The target was the arsenical resistance operon trans-acting repressor ArsD from Methanocorpusculum.

Target sequence: MSSMCLYEAKDPDTTHPEYIRITELIEKLKPKGILIERARYDTNPNVARLISLNGEKILPAVVVNNFIMITGRYPTDEEVRQILHVSDSLIERKTHCCCCCIPGYECDE

Starting minibinder: PKKYRVSIELNENGELRMAIRDEETGEDVYTVDMSFKDEDTARSVFRDILRQFIEKEGVDEEVEKLLREQLDEALDEVLEKLKKKQ

The predicted pose of the binder on its target:
Amino acid sequence: MSSMCLYEAKDPDTTHPEYIRITELIEKLKPKGILIERARYDTNPNVARLISLNGEKILPAVVVNNFIMITGRYPTDEEVRQILHVSDSLIERKTHCCCCCIPGYECDE
Amino acid sequence: PKKYRVSIELNENGELRMAIRDEETGEDVYTVDMSFKDEDTARSVFRDILRQFIEKEGVDEEVEKLLREQLDEALDEVLEKLKKKQ
Repeated sequence: MSSMCLYEAKDPDTTHPEYIRITELIEKLKPKGILIERARYDTNPNVARLISLNGEKILPAVVVNNFIMITGRYPTDEEVRQILHVSDSLIERKTHCCCCCIPGYECDE
Repeated sequence: PKKYRVSIELNENGELRMAIRDEETGEDVYTVDMSFKDEDTARSVFRDILRQFIEKEGVDEEVEKLLREQLDEALDEVLEKLKKKQ
């Protein structure tokens, strides 16, 4: 369940180079078993609230483990790799999240 | 006890970055980057994201007030620097 979710407008600009890049990256990662979810903004109440307050310019939004990490642009390929490496480290079930943005971080000791 | 500090800075791409730091470890436990340049939008978005952080952490009312004050002060400071560069 912990994963990267990419929230987009209802009608994203599919001709935008950034949209194309991230779509190709997501497709490239699927056969490797790495899944990035894409969802409309109204499926996450925290993202929906930001849009109701600020308009669609806060999209796209990147959410990891229910924390908003990036707003207003798609993540770079490097950011995607860094984020998903953190998720892969959590497979060890020690919550050894060295780059964890969650407050009160502690290694599983 | 949990001691946090909110800061706002510009990253290398000129984007605003809010960071929440655990003061005991000195490590940033939450960061969010935004690519907007609009000052009103940045303030509204950071305030709402901080609210979401506070709700998830369950910090007490005194810590909540401190963090909100730190956000506004940090944002005012960064925005003043941007105005001086114009």

All structures and binding effects here were computed, and none was tested by experiment.

## Variant 1: Val32→Ile

Val32, in the binder's third strand, rested against target Ile68 and Met69. According to the structural model, Val32→Ile greatly decreased binding, and the starting design remained the incumbent. The variant could not be placed reliably on the target, so no contacts explained why an extra methyl group cost so much.

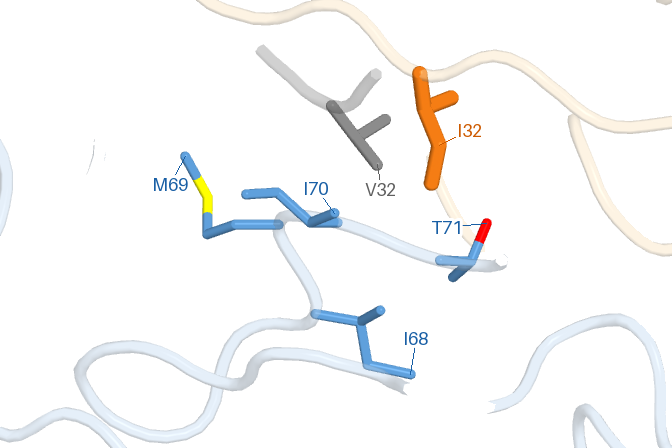
Val32→Ile beside target Ile68, Met69, Ile70 and Thr71, with the old side chain gray, the new one orange and target residues blue. Each close-up shows one of several predicted models, with close polar atoms joined by dashes; the text goes by what most predictions agree on, which may be fewer bonds.

## Variant 2: Glu55→Pro

Glu55, in the binder's first helix, had no lasting contact with the target. Computationally, the binder carrying Glu55→Pro bound unfavorably compared with the incumbent and was dropped. Proline formed no lasting contact either. Lacking a backbone amide hydrogen, it probably disturbed a helix whose other residues faced the target.

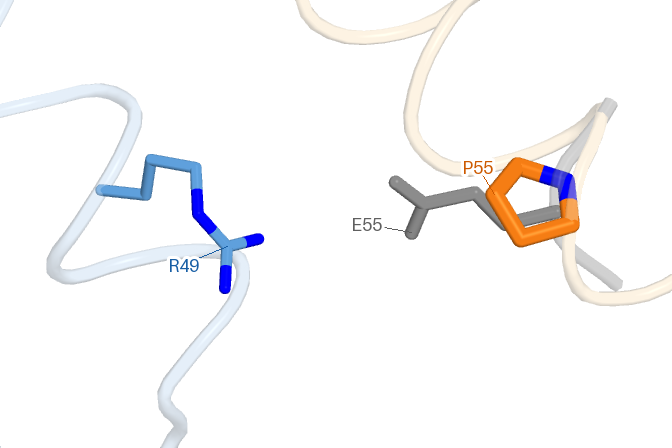
Glu55→Pro, shown with target Arg49.

## Variant 3: Glu15→Leu, Val45→Leu, Phe53→Ile, Glu55→Asp

Glu15, in the binder's second strand, formed a salt bridge with target Arg73. In the first helix, Val45 touched target Leu50 and Asn54, Phe53 grazed target Phe67, and Glu55 had no steady partner. When the four replacements were assessed together, the binder was predicted to underperform the incumbent by a wide margin, and none was kept. No dependable complex emerged. Lost charge pairing or crowding by Leu45 may have contributed, but neither was isolated.

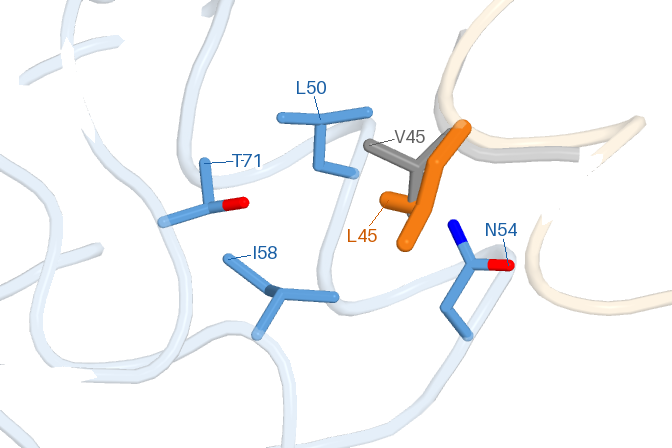
Val45→Leu, overlaid on the incumbent's pose, with target Leu50, Asn54, Ile58 and Thr71.

## Variant 4: Val29→Met

Val29, in the binder's third strand, did not consistently reach the target. With Val29→Met, predicted affinity stayed near that of the incumbent, which kept its place. Methionine also found no steady partner, suggesting that this position contributed little to the interface.

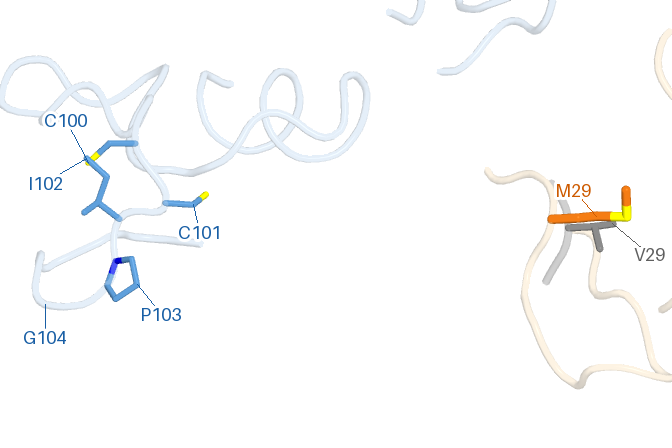
Val29→Met, shown with target Cys100, Cys101, Ile102, Pro103 and Gly104.

## Variant 5: Glu15→Asp

Binder Glu15 both lay against target Arg73 and paired with its charge. According to the structural model, Glu15→Asp increased binding, and this variant became the incumbent. Aspartate kept the salt bridge, gave up the packing and sat near the like charge of target Glu79. The shorter, less flexible acid may have paid less to hold the bridge, though the contacts alone did not explain the gain.

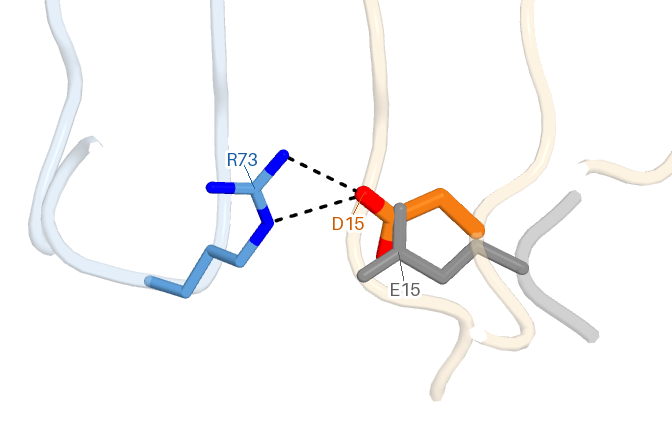
Glu15→Asp beside target Arg73.

## Variant 6: Val32→Lys, Asp33→Trp, Lys37→Ser, Arg51→Leu

Binder Val32 touched target Ile68 and Met69, while Asp33 paired its backbone with target Met69 and Thr71, close to Glu79. The binder's loop residue Lys37 hydrogen-bonded to the backbone of target Gly72, and its helical Arg51 lay against the like-charged target Arg49. Computationally, the binder carrying these replacements bound very unfavorably compared with the incumbent and was discarded. Its position on the target was uncertain. A charge against hydrophobic residues or a bulky ring on the paired strand could have disrupted docking, but the effects were inseparable.

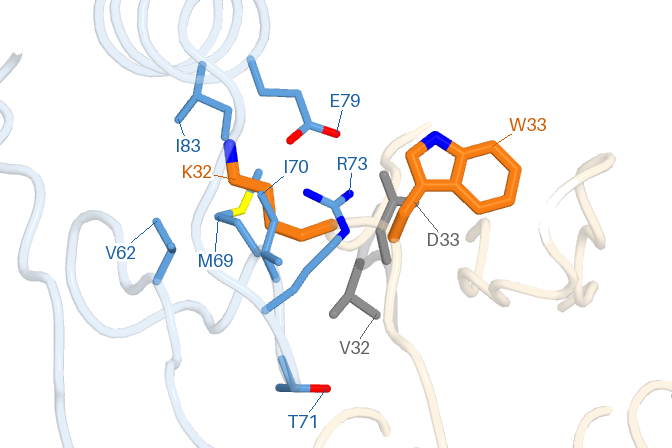
Val32→Lys and Asp33→Trp, overlaid on the incumbent's pose, with target residues including Met69, Thr71, Arg73 and Glu79.

## Variant 7: Met34→Asn

Met34, in the binder's third strand, only brushed target Thr71. On assessment of Met34→Asn, the binder was predicted to underperform the incumbent, so methionine stayed. Binder Asn34 and Ser35 gained hydrogen bonds to target Thr71, Phe36 met target Lys57, and Lys56 bonded to the backbone of target Asn66. However, binder Asp38 lost its salt bridge to target Lys57, and Thr41 left target Asn54. Those losses, or the removal of hydrophobic bulk, may have outweighed the new bonds.

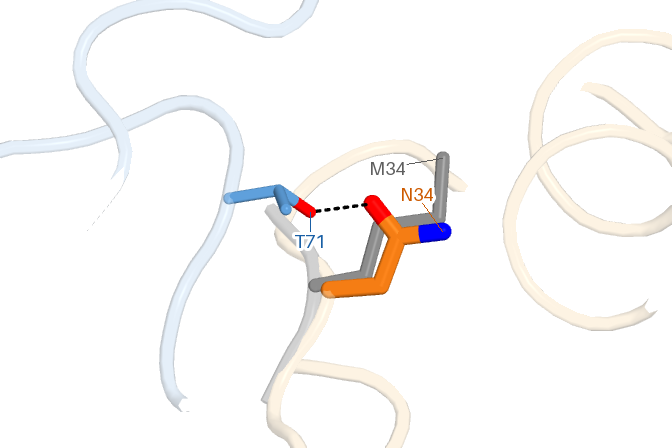
Met34→Asn beside target Thr71.

## Variant 8: Lys37→Met

Lys37 reached from the binder's loop to hydrogen-bond with the backbone of target Gly72. With Lys37→Met, modeled affinity was roughly retained, and the incumbent stood. Methionine settled against target Lys57 and Ile58 instead, while binder Tyr30 lost touch with target Met69. The new nonpolar contact apparently balanced what was given up.

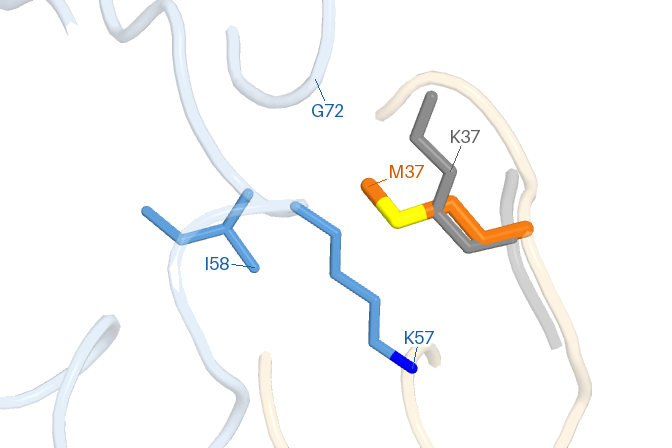
Lys37→Met among target Lys57, Ile58 and Gly72.

## Variant 9: Glu12→Lys, Val32→Ile, Lys37→Met, Asp48→Glu

Glu12, in a binder loop, had no steady partner. Binder Val32 touched target Ile68 and Met69, Lys37 bonded to target Gly72, and the helical Asp48 lay against target Arg49 and Leu50, forming a salt bridge with the arginine. According to the structural model, the combination increased binding, and all four replacements passed into the new incumbent.

Lys12 remained unengaged, Ile32 kept valine's partners, and Met37 met target Lys57 and Ile58. Glu48 preserved aspartate's contacts and also reached target Leu53, while binder Gln52 gained a hydrogen bond to the backbone of target Asn46. The longer acid may have helped, but it was never tried alone. Ile32 had been strongly unfavorable in the starting design, so its effect seemed to depend on the surrounding sequence.

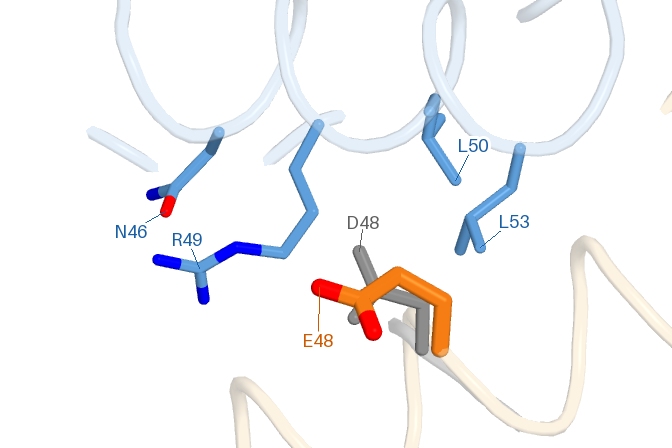
Asp48→Glu with target Asn46, Arg49, Leu50 and Leu53.

## Variant 10: Asp15→Gln

Binder Asp15 held a salt bridge to target Arg73. Computationally, the binder carrying Asp15→Gln bound less favorably than the incumbent, and aspartate stayed. Glutamine touched the arginine and hydrogen-bonded to it, while binder Ser35 lost contact with it. A neutral amide was probably a poor substitute for a complementary charge.

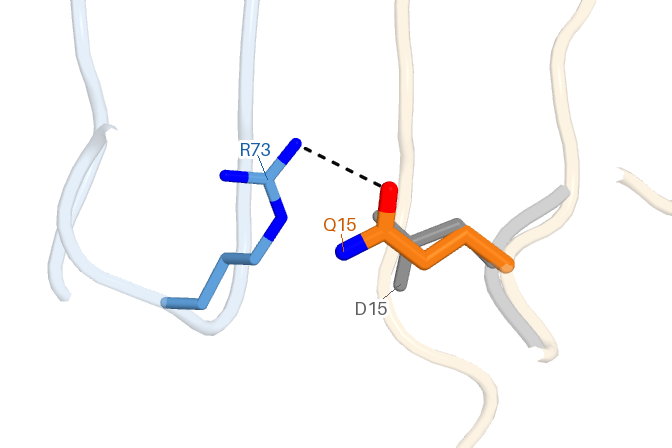
Asp15→Gln beside target Arg73.

## Variant 11: Tyr30→His, Asp33→His, Met37→Leu, Asp38→Ala

On the binder's third strand, Tyr30 covered target Phe67, Ile68 and Met69 and bonded to the Ile68 backbone, while Asp33 paired with target Met69 and Thr71. In the following loop, Met37 touched target Lys57 and Ile58, and Asp38 formed a salt bridge with that lysine. Assessed with all four replacements, the binder was predicted to fall far short of the incumbent and was set aside.

The hydrogen bonds to the target backbone survived, and His33 removed a like charge near target Glu79. Yet His30 packed against only target Phe67, Leu37 reached only target Lys57, and Ala38 lost the salt bridge. Thinner packing and the missing charge pair likely contributed together.

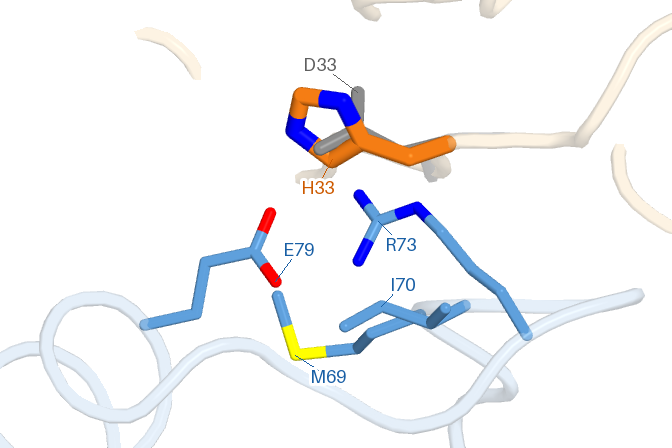
Asp33→His with target Met69, Ile70, Arg73 and Glu79.

## Variant 12: Lys56→Gln

Lys56, in the binder's first helix, leaned on target Phe67 and hydrogen-bonded to the backbone of target Asn66. Predicted affinity was essentially retained after Lys56→Gln, and the incumbent was unchanged. Glutamine kept the ring contact without the hydrogen bond, suggesting that the bond added little.

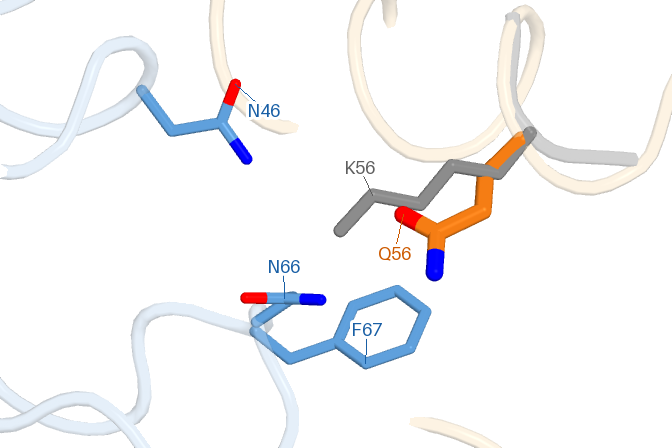
Lys56→Gln with target Asn46, Asn66 and Phe67.

## Variant 13: Tyr30→Pro

Binder Tyr30 spanned target Phe67, Ile68 and Met69, with a hydrogen bond to the Ile68 backbone. According to the structural model, Tyr30→Pro decreased binding, so tyrosine was kept. Only the contact with target Phe67 remained. Proline's small ring and constrained backbone probably suited neither the hydrophobic patch nor the strand pairing.

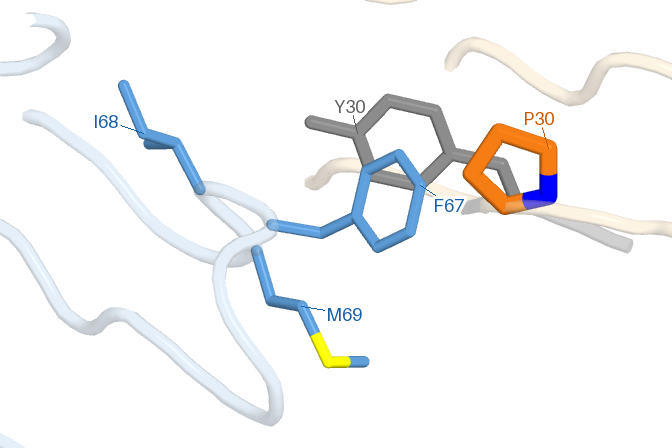
Tyr30→Pro beside target Phe67, Ile68 and Met69.

## Variant 14: Val29→Leu

Binder Val29 still lacked a steady target partner. Computationally, the binder carrying Val29→Leu bound comparably to the incumbent and did not displace it. Leucine stayed out of the interface, as methionine had, which likely explained the tolerance for both.

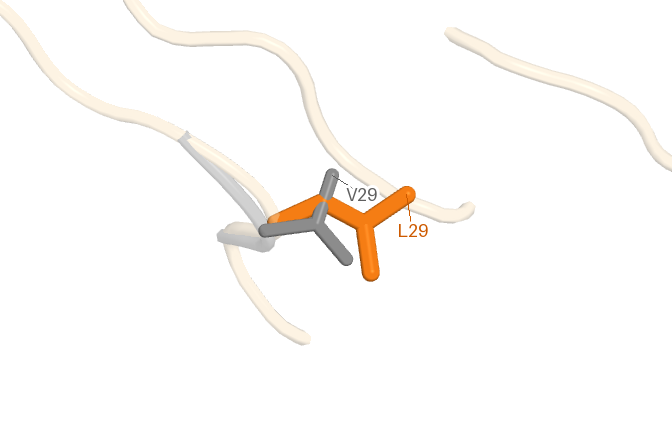
Val29→Leu, with no target residue near enough to draw.

## Variant 15: Ser35→His, Ser44→Lys, Glu48→Asp, Phe53→Tyr

Ser35, in the binder's loop, paired its backbone with target Thr71 and touched target Gly72 and Arg73. Along the binder's helix, Ser44 hydrogen-bonded to target Asn54, Glu48 engaged target Arg49, Leu50 and Leu53, and Phe53 skimmed target Phe67. Assessed as a set, the replacements gave a binder predicted to underperform the incumbent, and none was adopted.

His35 and Asp48 kept their predecessors' partners, Tyr53 sat more fully against target Phe67, and binder Asp15 added packing with target Arg73. Lys44 hardly reached target Asn54. That lost hydrogen bond was a plausible cause, though no variant isolated it.

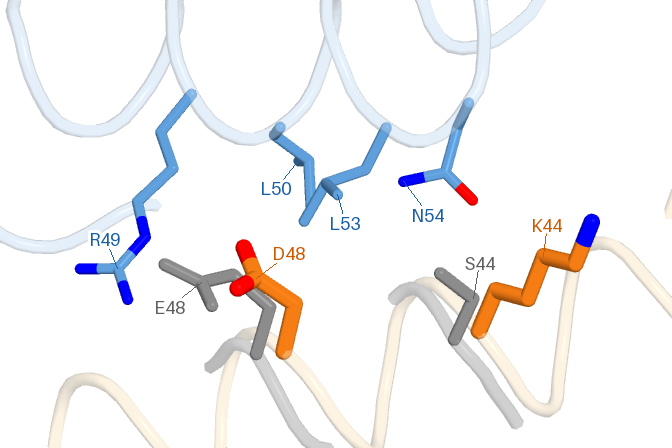
Glu48→Asp and Ser44→Lys with target Arg49, Leu50, Leu53 and Asn54.

## Variant 16: Glu57→Met

Glu57, in the binder's first helix, made no persistent target contact. With Glu57→Met, expected affinity remained about level with the incumbent's, and the replacement was not kept. Methionine was equally unengaged, so the change in chemistry probably mattered little to the interface.

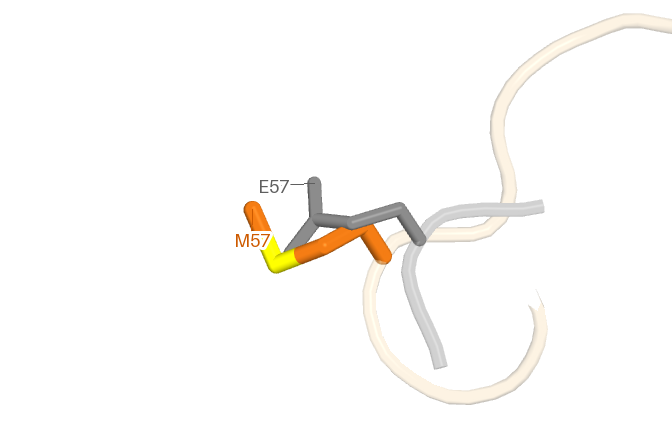
Glu57→Met, with no target residue close enough to show.

## The resulting design

Variant 9 was the overall best, predicted to bind far better than the starting design through a confidently modeled interface. It carried Glu12→Lys, Glu15→Asp, Val32→Ile, Lys37→Met and Asp48→Glu.

Final sequence: PKKYRVSIELNKNGDLRMAIRDEETGEDVYTIDMSFMDEDTARSVFREILRQFIEKEGVDEEVEKLLREQLDEALDEVLEKLKKKQ

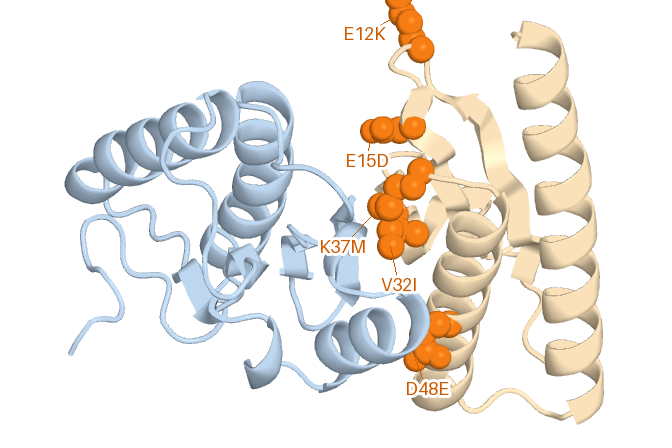
The whole final complex, with the target pale blue, the binder pale orange and side chains that differ from the start as orange spheres.

The predictions favored a binder whose backbone at positions 33 and 35 paired with target Met69 and Thr71. Beside that pairing, the target's hydrophobic stretch from Phe67 to Met69 suited a broad aromatic at binder position 30 and a branched hydrophobic residue at 32, with isoleucine acceptable only in some contexts. Binder Ile49 added packing against target Ile68.

The favored design also met target Arg73, Lys57 and Arg49 with acids at binder positions 15, 38 and 48, respectively. Evidence was clearest at 15, where aspartate outdid both glutamate and glutamine. Support for Asp38, Glu48 and a small hydrogen-bonding residue at 44 came only from combined replacements. Binder positions 29, 37, 56 and 57 tolerated the single replacements tried, without clear gain.

The predictions argued against proline at binder positions 30 and 55, against trading Met34 for asparagine, and, less specifically, against combinations that put charge on the hydrophobic stretch or removed the acids facing the target's basic residues.